Interviewer: How does a binder grip a patch where acidic side chains, which prefer water, lie beside aromatic rings, which prefer cover? That is the problem on this OsmC-like protein from Lachnospiraceae.

The target is: MESHEYEMHHQDLRYRGIVRQDGQVQVYMQNHCIDSSKEMEFDSKKDTDTSVNLFCAGLLSGILHGICSFMKKEGNPLEDVEAKARVVLDHPLSYLGVKGYEETPRISKITIDLYFYSFLEEEEAIERCKEALKKNILYQTILPAVEIELRYHSSL

The starting nanobody is: EVQLVESGGGLVQPGGSLRLSCAASGFTFSSYIMSWVRQAPGKGLEWIGRISSDGRIKYNPSLKSLVTISRDNSKNTLYLQMNSLRAEDTATYYCARPVRPSQGGEDIWGQGTTVTVSS

Modelled complex:
Amino acid sequence: MESHEYEMHHQDLRYRGIVRQDGQVQVYMQNHCIDSSKEMEFDSKKDTDTSVNLFCAGLLSGILHGICSFMKKEGNPLEDVEAKARVVLDHPLSYLGVKGYEETPRISKITIDLYFYSFLEEEEAIERCKEALKKNILYQTILPAVEIELRYHSSL
Amino acid sequence: EVQLVESGGGLVQPGGSLRLSCAASGFTFSSYIMSWVRQAPGKGLEWIGRISSDGRIKYNPSLKSLVTISRDNSKNTLYLQMNSLRAEDTATYYCARPVRPSQGGEDIWGQGTTVTVSS
């Protein structure tokens, strides 16, 4: 029995994961299903929806949506917004199961270069973008665990 | 081929006004941010301002009281209105389509139109 107090402070999200016979994973939301392909292969040049790629894509898109929505709501929409992200994955050989490699694989660093035009002066635009991050769910969730750096590039 | 052609320059007396035009062709003008830049003789480039596809404008603060940028997307034309001109406003004036911020390459520039402010 959940109280009205719980609902004032929390929102529950629910997902269902199914492992298919071919080893792919389906993740169901309320009205959508995502297929996750096999784990990352560092010798492959194919871009696939691996769990790491889905995580990083979700993070990047969440940061972009959060910054752009915040700036628009303040009356200072950013224009021609693009971002480039670099993600450092530690211990890929341990991840791949290579004998003799037992370190814990993890993402250790994420660098995001954000490019935009703004009607604000550069320093103020950056300050407002940083304010937007204070309420960004994914950014705030990973911040304690991963070195994450946003670099801001405001063009004239 | 993308082209920007400035016009409307010439000789004007101090205190006078002048309106420059930039005719654009070879691209979807209404989708792009456009800029005005000037270069006085022997000086570096000076950014004048930028106008969004929907008409919002950012000016160089030092020039904000002297200039007005506008665009007419139906005519593929960018405008620069200059008022209360001074001798230091003598320059070649360029319109530009800036490269997108994250992409390499160079801005697209017109050949420029020369404004001379002189008695």

Designer: It has to cover nonpolar surface while replacing the hydrogen bonds that water gives up. Every structure here is modelled, and every effect on binding is a computed judgement of the interface rather than a measurement. Numbering runs sequentially along each chain, not by an antibody scheme. Each step mutates the incumbent, the best binder so far, and is compared with it.

Interviewer: What does R50Q/P101V do?

Designer: It is predicted to be deleterious. It removes a charge from CDR2 and a rigid proline from CDR3, but neither this variant nor the start can be placed reliably on the target, so contacts cannot explain it.

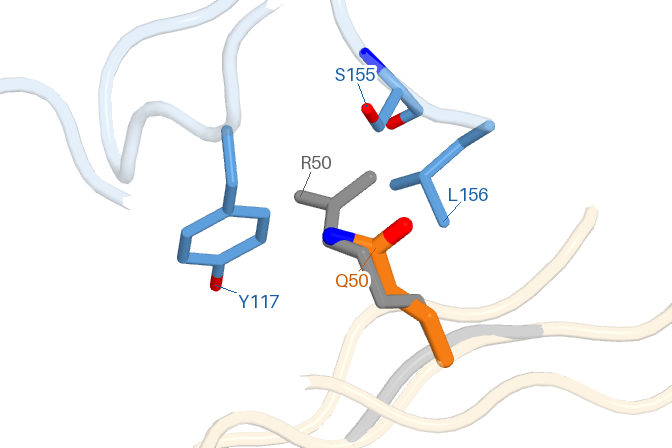
R50Q near target Y117, S155 and L156, with the old binder laid onto the new pose, the old side chain gray, the new orange and target residues blue. Only one of the repeated predictions is pictured each time, with dashes for its possible hydrogen bonds; only those that persist from model to model count as bonds in the text.

Interviewer: And I57L/S102Y?

Designer: That is expected to be a weaker binder. A CDR2 side chain changes its branching and a small CDR3 residue becomes aromatic, again without a dependable pose to interpret.

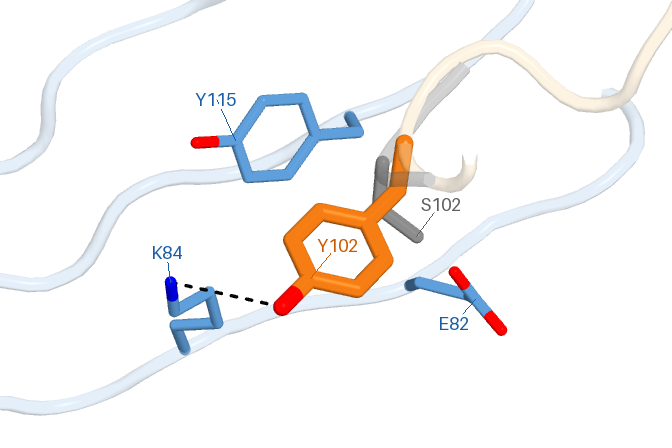
S102Y beside target E82, K84 and Y115.

Interviewer: What about S53Y?

Designer: It is predicted to be beneficial and becomes the incumbent. The complex now has a credible pose, with Y53 in CDR2 hydrogen bonding to target D80. Tyrosine probably carries its hydroxyl to a partner that serine cannot reach.

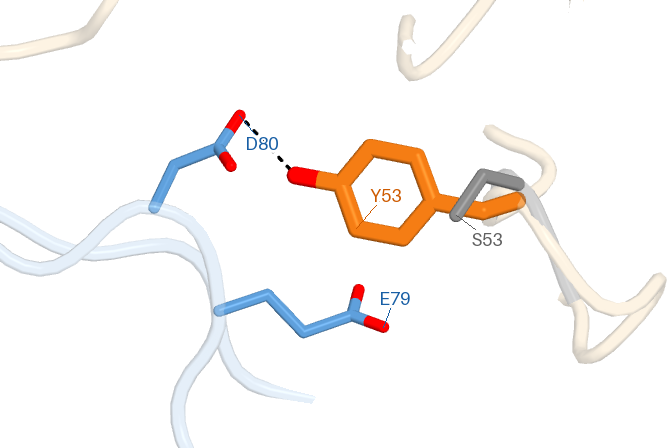
S53Y beside target E79 and D80.

Interviewer: How does Y53N/R100K/S102T fare?

Designer: It is predicted to be severely damaging, and the pose becomes uncertain. In the incumbent, Y53 and CDR3's R100 engage target D80, by hydrogen bond and salt bridge respectively, while S102 hydrogen bonds to target E82. Even conservative swaps change reach and shape, though the blame cannot be divided.

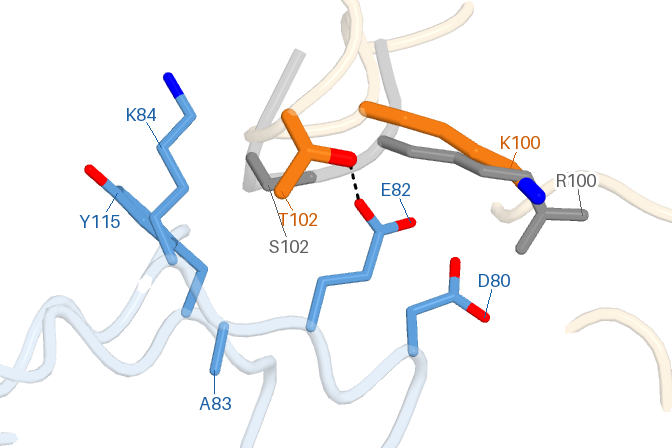
R100K/S102T near target D80, E82, K84 and Y115.

Interviewer: What happens with R56W/P98V?

Designer: The pair is predicted to be deleterious. In CDR2, tryptophan lies against target G75, P77 and F119 but gives up arginine's hydrogen bond to the G75 backbone. In CDR3, valine meets target Y117, which proline only grazes. The added packing apparently fails to repay the losses, which include R50's contact with target L156.

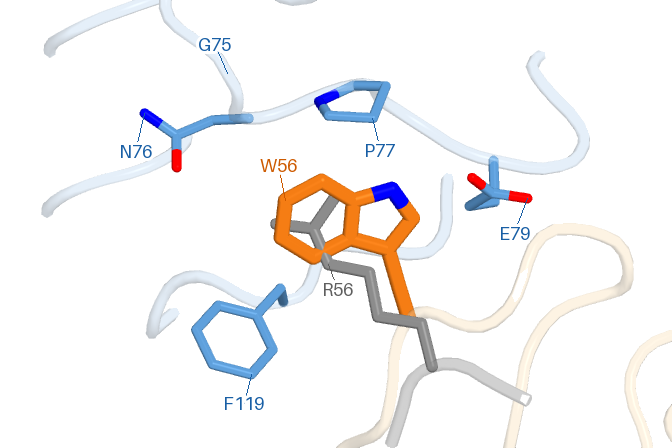
R56W near target G75, P77 and F119.

Interviewer: And P98W alone?

Designer: That is expected to be a much weaker binder. Proline's faint contact with target Y117 might suggest spare room, yet tryptophan leaves no trustworthy pose. It may be too bulky, or the loop may need proline's constraint.

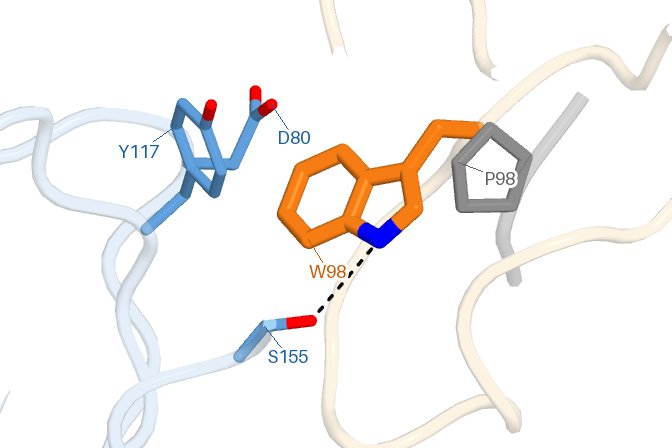
P98W near target D80, Y117 and S155.

Interviewer: What of R50K/S52T?

Designer: It is predicted to be strongly deleterious, with the placement unresolved. R50 normally rests on target Y117 and L156 and hydrogen bonds to the S118 backbone, while its CDR2 neighbour S52 bonds to target E79. Lysine keeps the charge but lacks the flat guanidinium, and threonine adds a methyl. Either could spoil the fit.

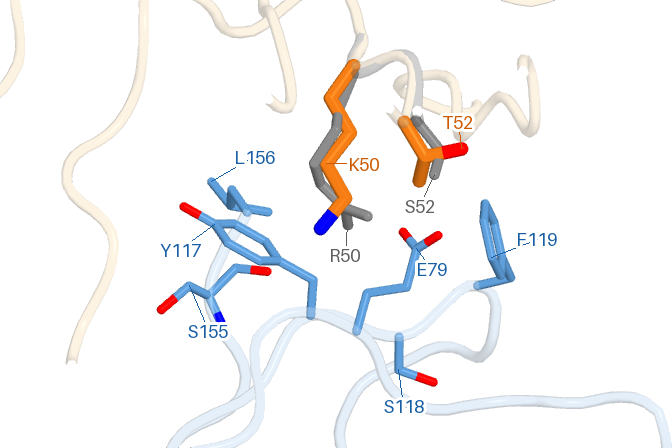
R50K/S52T laid onto the earlier pose, near target E79, Y117, S118 and L156.

Interviewer: How about S52H/Q103R?

Designer: This step is predicted to be advantageous, and both mutations carry forward. Histidine trades serine's hydrogen bond for packing against target E79, Y117 and F119. In CDR3, arginine forms a salt bridge with target E82, which glutamine hardly reaches. Binder R56 also pairs with target E79. Better charge matching may help, but neither mutation is isolated.

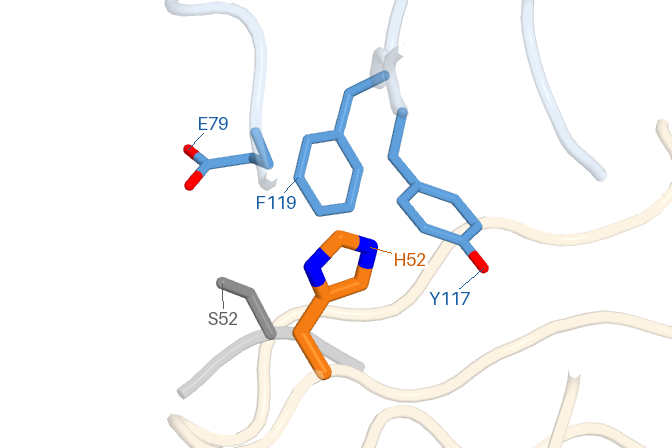
S52H beside target E79, Y117 and F119.

Interviewer: What does H52Y/K58R/R100E give?

Designer: It is expected to be a far weaker binder, with no reliable pose. R100 has a salt bridge to target E82 in the incumbent, so glutamate there plausibly brings repulsion. The CDR2 mutations could also disturb H52's packing and K58's hydrogen bonds to the target backbone at S118 and L120.

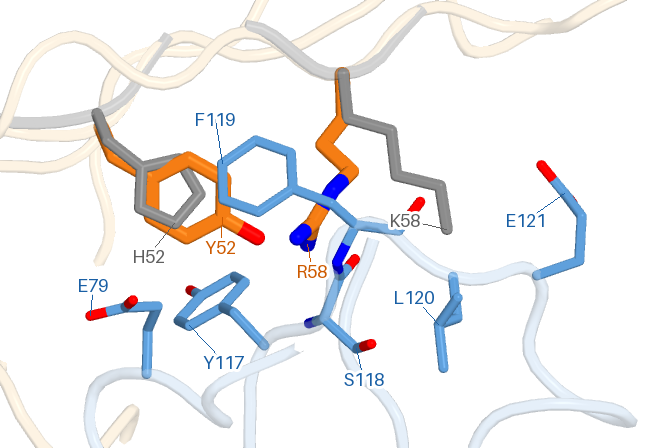
H52Y/K58R laid onto the earlier pose, near target E79, S118, F119 and L120.

Interviewer: And H52S/R100S/E106Y?

Designer: That is expected to be a stronger binder, and it takes over as incumbent. S52 regains its hydrogen bond to target E79 and touches F119. S100 gives up the bridge to target E82, and CDR3 position 106 has no consistent contact before or after. Elsewhere, K58 gains a salt bridge to target E121, and R56 switches from target E79 to the G75 backbone. These exchanges single out no cause.

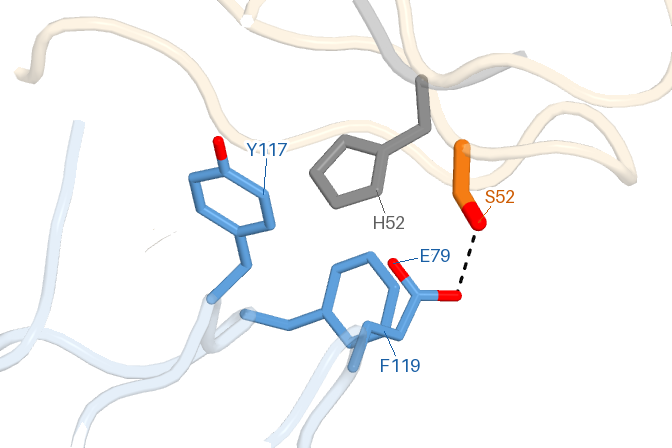
H52S beside target E79, Y117 and F119.

Interviewer: What does R50L do?

Designer: It is predicted to be highly damaging. Leucine keeps contact with target L156 and meets F119, but loses the Y117 packing and the hydrogen bonds to the target backbone at S118 and S155. This single mutation suggests that hydrophobic contact cannot replace arginine's polar tip.

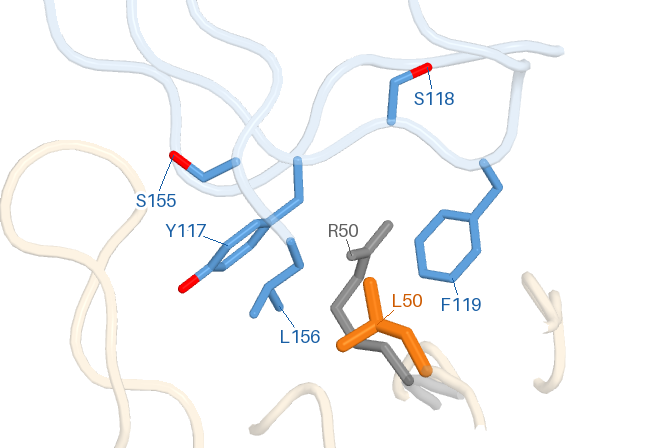
R50L among target Y117, S118, F119, S155 and L156.

Interviewer: And R56W by itself?

Designer: It is predicted to be deleterious. Tryptophan covers target P77 and F119, but the hydrogen bond to the G75 backbone goes, as does K58's bridge to target E121. Those polar links seem worth more than a larger ring system.

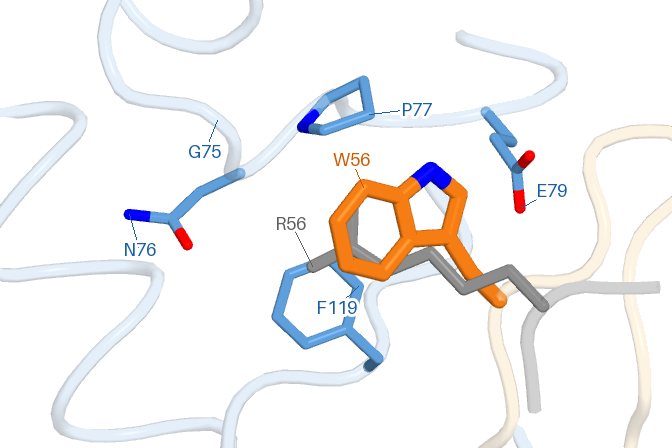
R56W beside target G75, P77 and F119.

Interviewer: Where does P101M/S102Y land?

Designer: A weaker binder is expected. P101 nestles against target D80, Y115, F116 and Y117, with a backbone hydrogen bond to S155. Methionine instead meets target E82, K84 and Y115. Tyrosine loses S102's hydrogen bonds to target E82 and finds no lasting partner, so the loop probably sits differently.

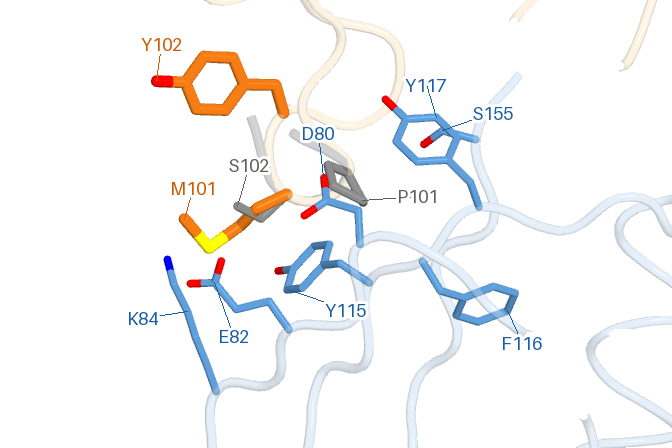
P101M/S102Y near target D80, E82, Y115 and Y117.

Interviewer: What about P101S?

Designer: It is predicted to be damaging. Serine keeps proline's packing partners and adds hydrogen bonds to the target backbone, so local contacts do not explain the result. However, Y53 loses its bond to target D80, and S102 its backbone bond to target E82. Proline's rigidity may hold the surrounding interface in register.

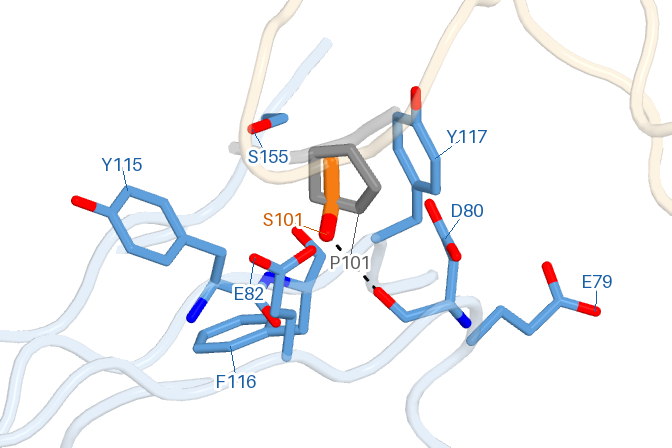
P101S among target D80, Y115, F116, Y117 and S155.

Interviewer: How does R56D compare?

Designer: It is predicted to be strongly deleterious. Aspartate still touches target F119, but the bond to target G75 and K58's salt bridge disappear. Tryptophan loses these too at less cost, so a negative charge near an acidic surface is a likely extra penalty.

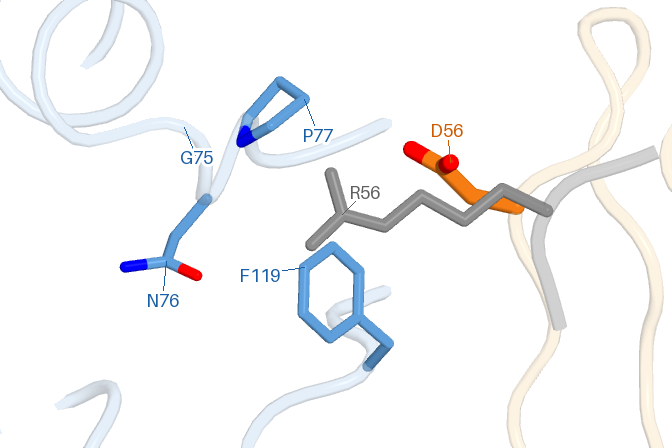
R56D near target G75, P77 and F119.

Interviewer: And R56S/P101L/S102N?

Designer: That is expected to be a much weaker binder, and its position on the target is unclear. It replaces the residues that engage target G75, the Y115 to Y117 stretch and E82 all at once, so no one mutation can be blamed.

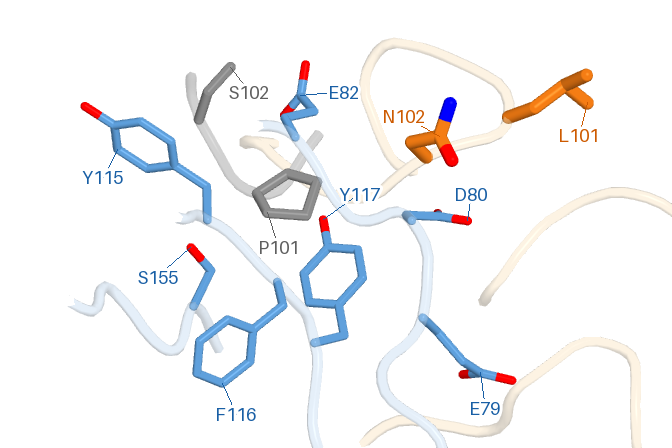
P101L/S102N laid onto the earlier pose, near target D80, E82, Y115 and Y117.

Interviewer: What happens with P101F?

Designer: It is predicted to be severely damaging. Phenylalanine lies against target E82 and Y115, abandoning proline's contacts with D80, F116, Y117 and S155. Binder R50 and Y53 lose hydrogen bonds too. The ring seems too large for proline's niche.

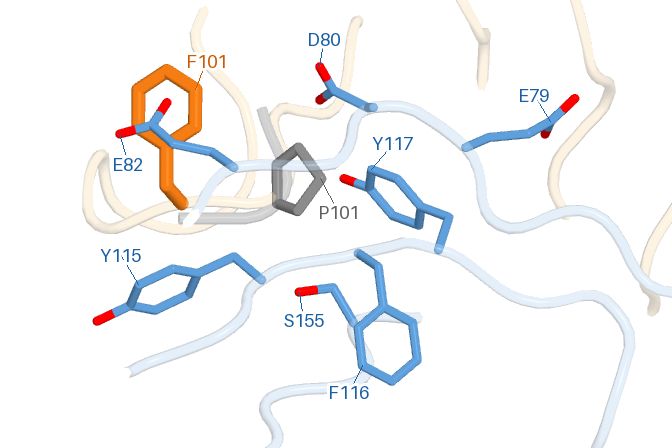
P101F near target D80, E82, Y115 and Y117.

Interviewer: And R50L/S100G?

Designer: The pair is predicted to be highly deleterious, leaving no convincing pose. R50L, which removes hydrogen bonds to the target backbone, is already very costly alone. S100 only brushes target E82 and Y117; glycine might loosen the loop, but its share is unknown.

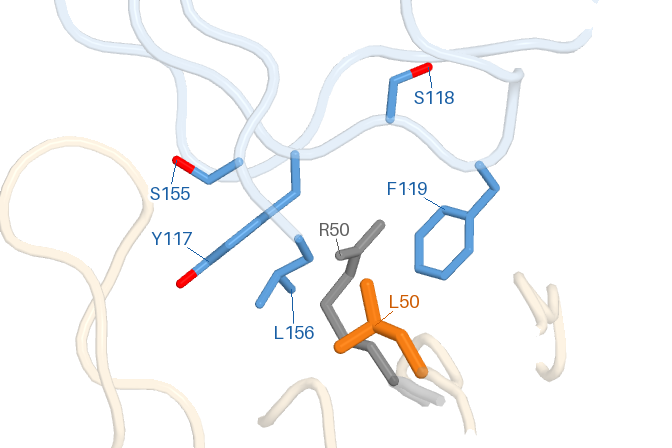
R50L near target Y117, S118, S155 and L156.

Interviewer: Which design ranks highest overall?

Designer: The one carrying S53Y/R100S/Q103R/E106Y, expected to be a far stronger binder than the start: EVQLVESGGGLVQPGGSLRLSCAASGFTFSSYIMSWVRQAPGKGLEWIGRISYDGRIKYNPSLKSLVTISRDNSKNTLYLQMNSLRAEDTATYYCARPVSPSRGGYDIWGQGTTVTVSS

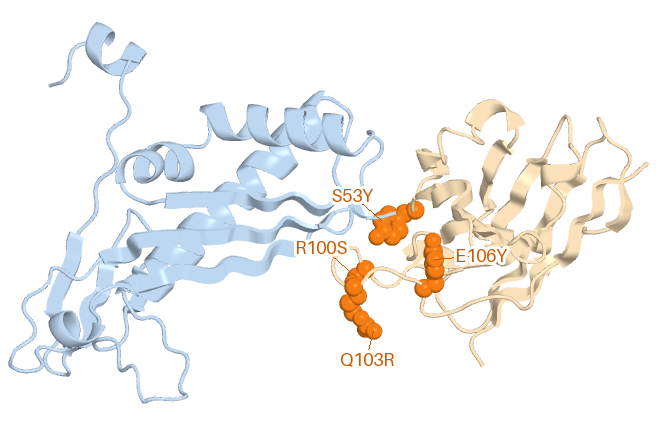
The whole final complex, with the target pale blue, the binder pale orange and side chains that differ from the start as orange spheres.

Interviewer: So what does this target want from a binder?

Designer: The predictions favor well-placed hydrogen bonds around its aromatic patch. In CDR2, that means arginine at 50 and 56 to reach the target backbone, and tyrosine at 53 for target D80, the only gain traced to a single mutation. S52 and K58 suit target E79 and E121, on less direct evidence. I33 in CDR1 adds packing against target E79 and Y117, as framework W47 does against target L156.

In CDR3, they favor compact, rigid proline at 101 against target Y115 to Y117, and probably a small hydroxyl at 102 for target E82. They disfavor an acid at 56, large aromatics at 98 or 101, and trading the hydrogen bonds of R50 or R56 for hydrophobic contact.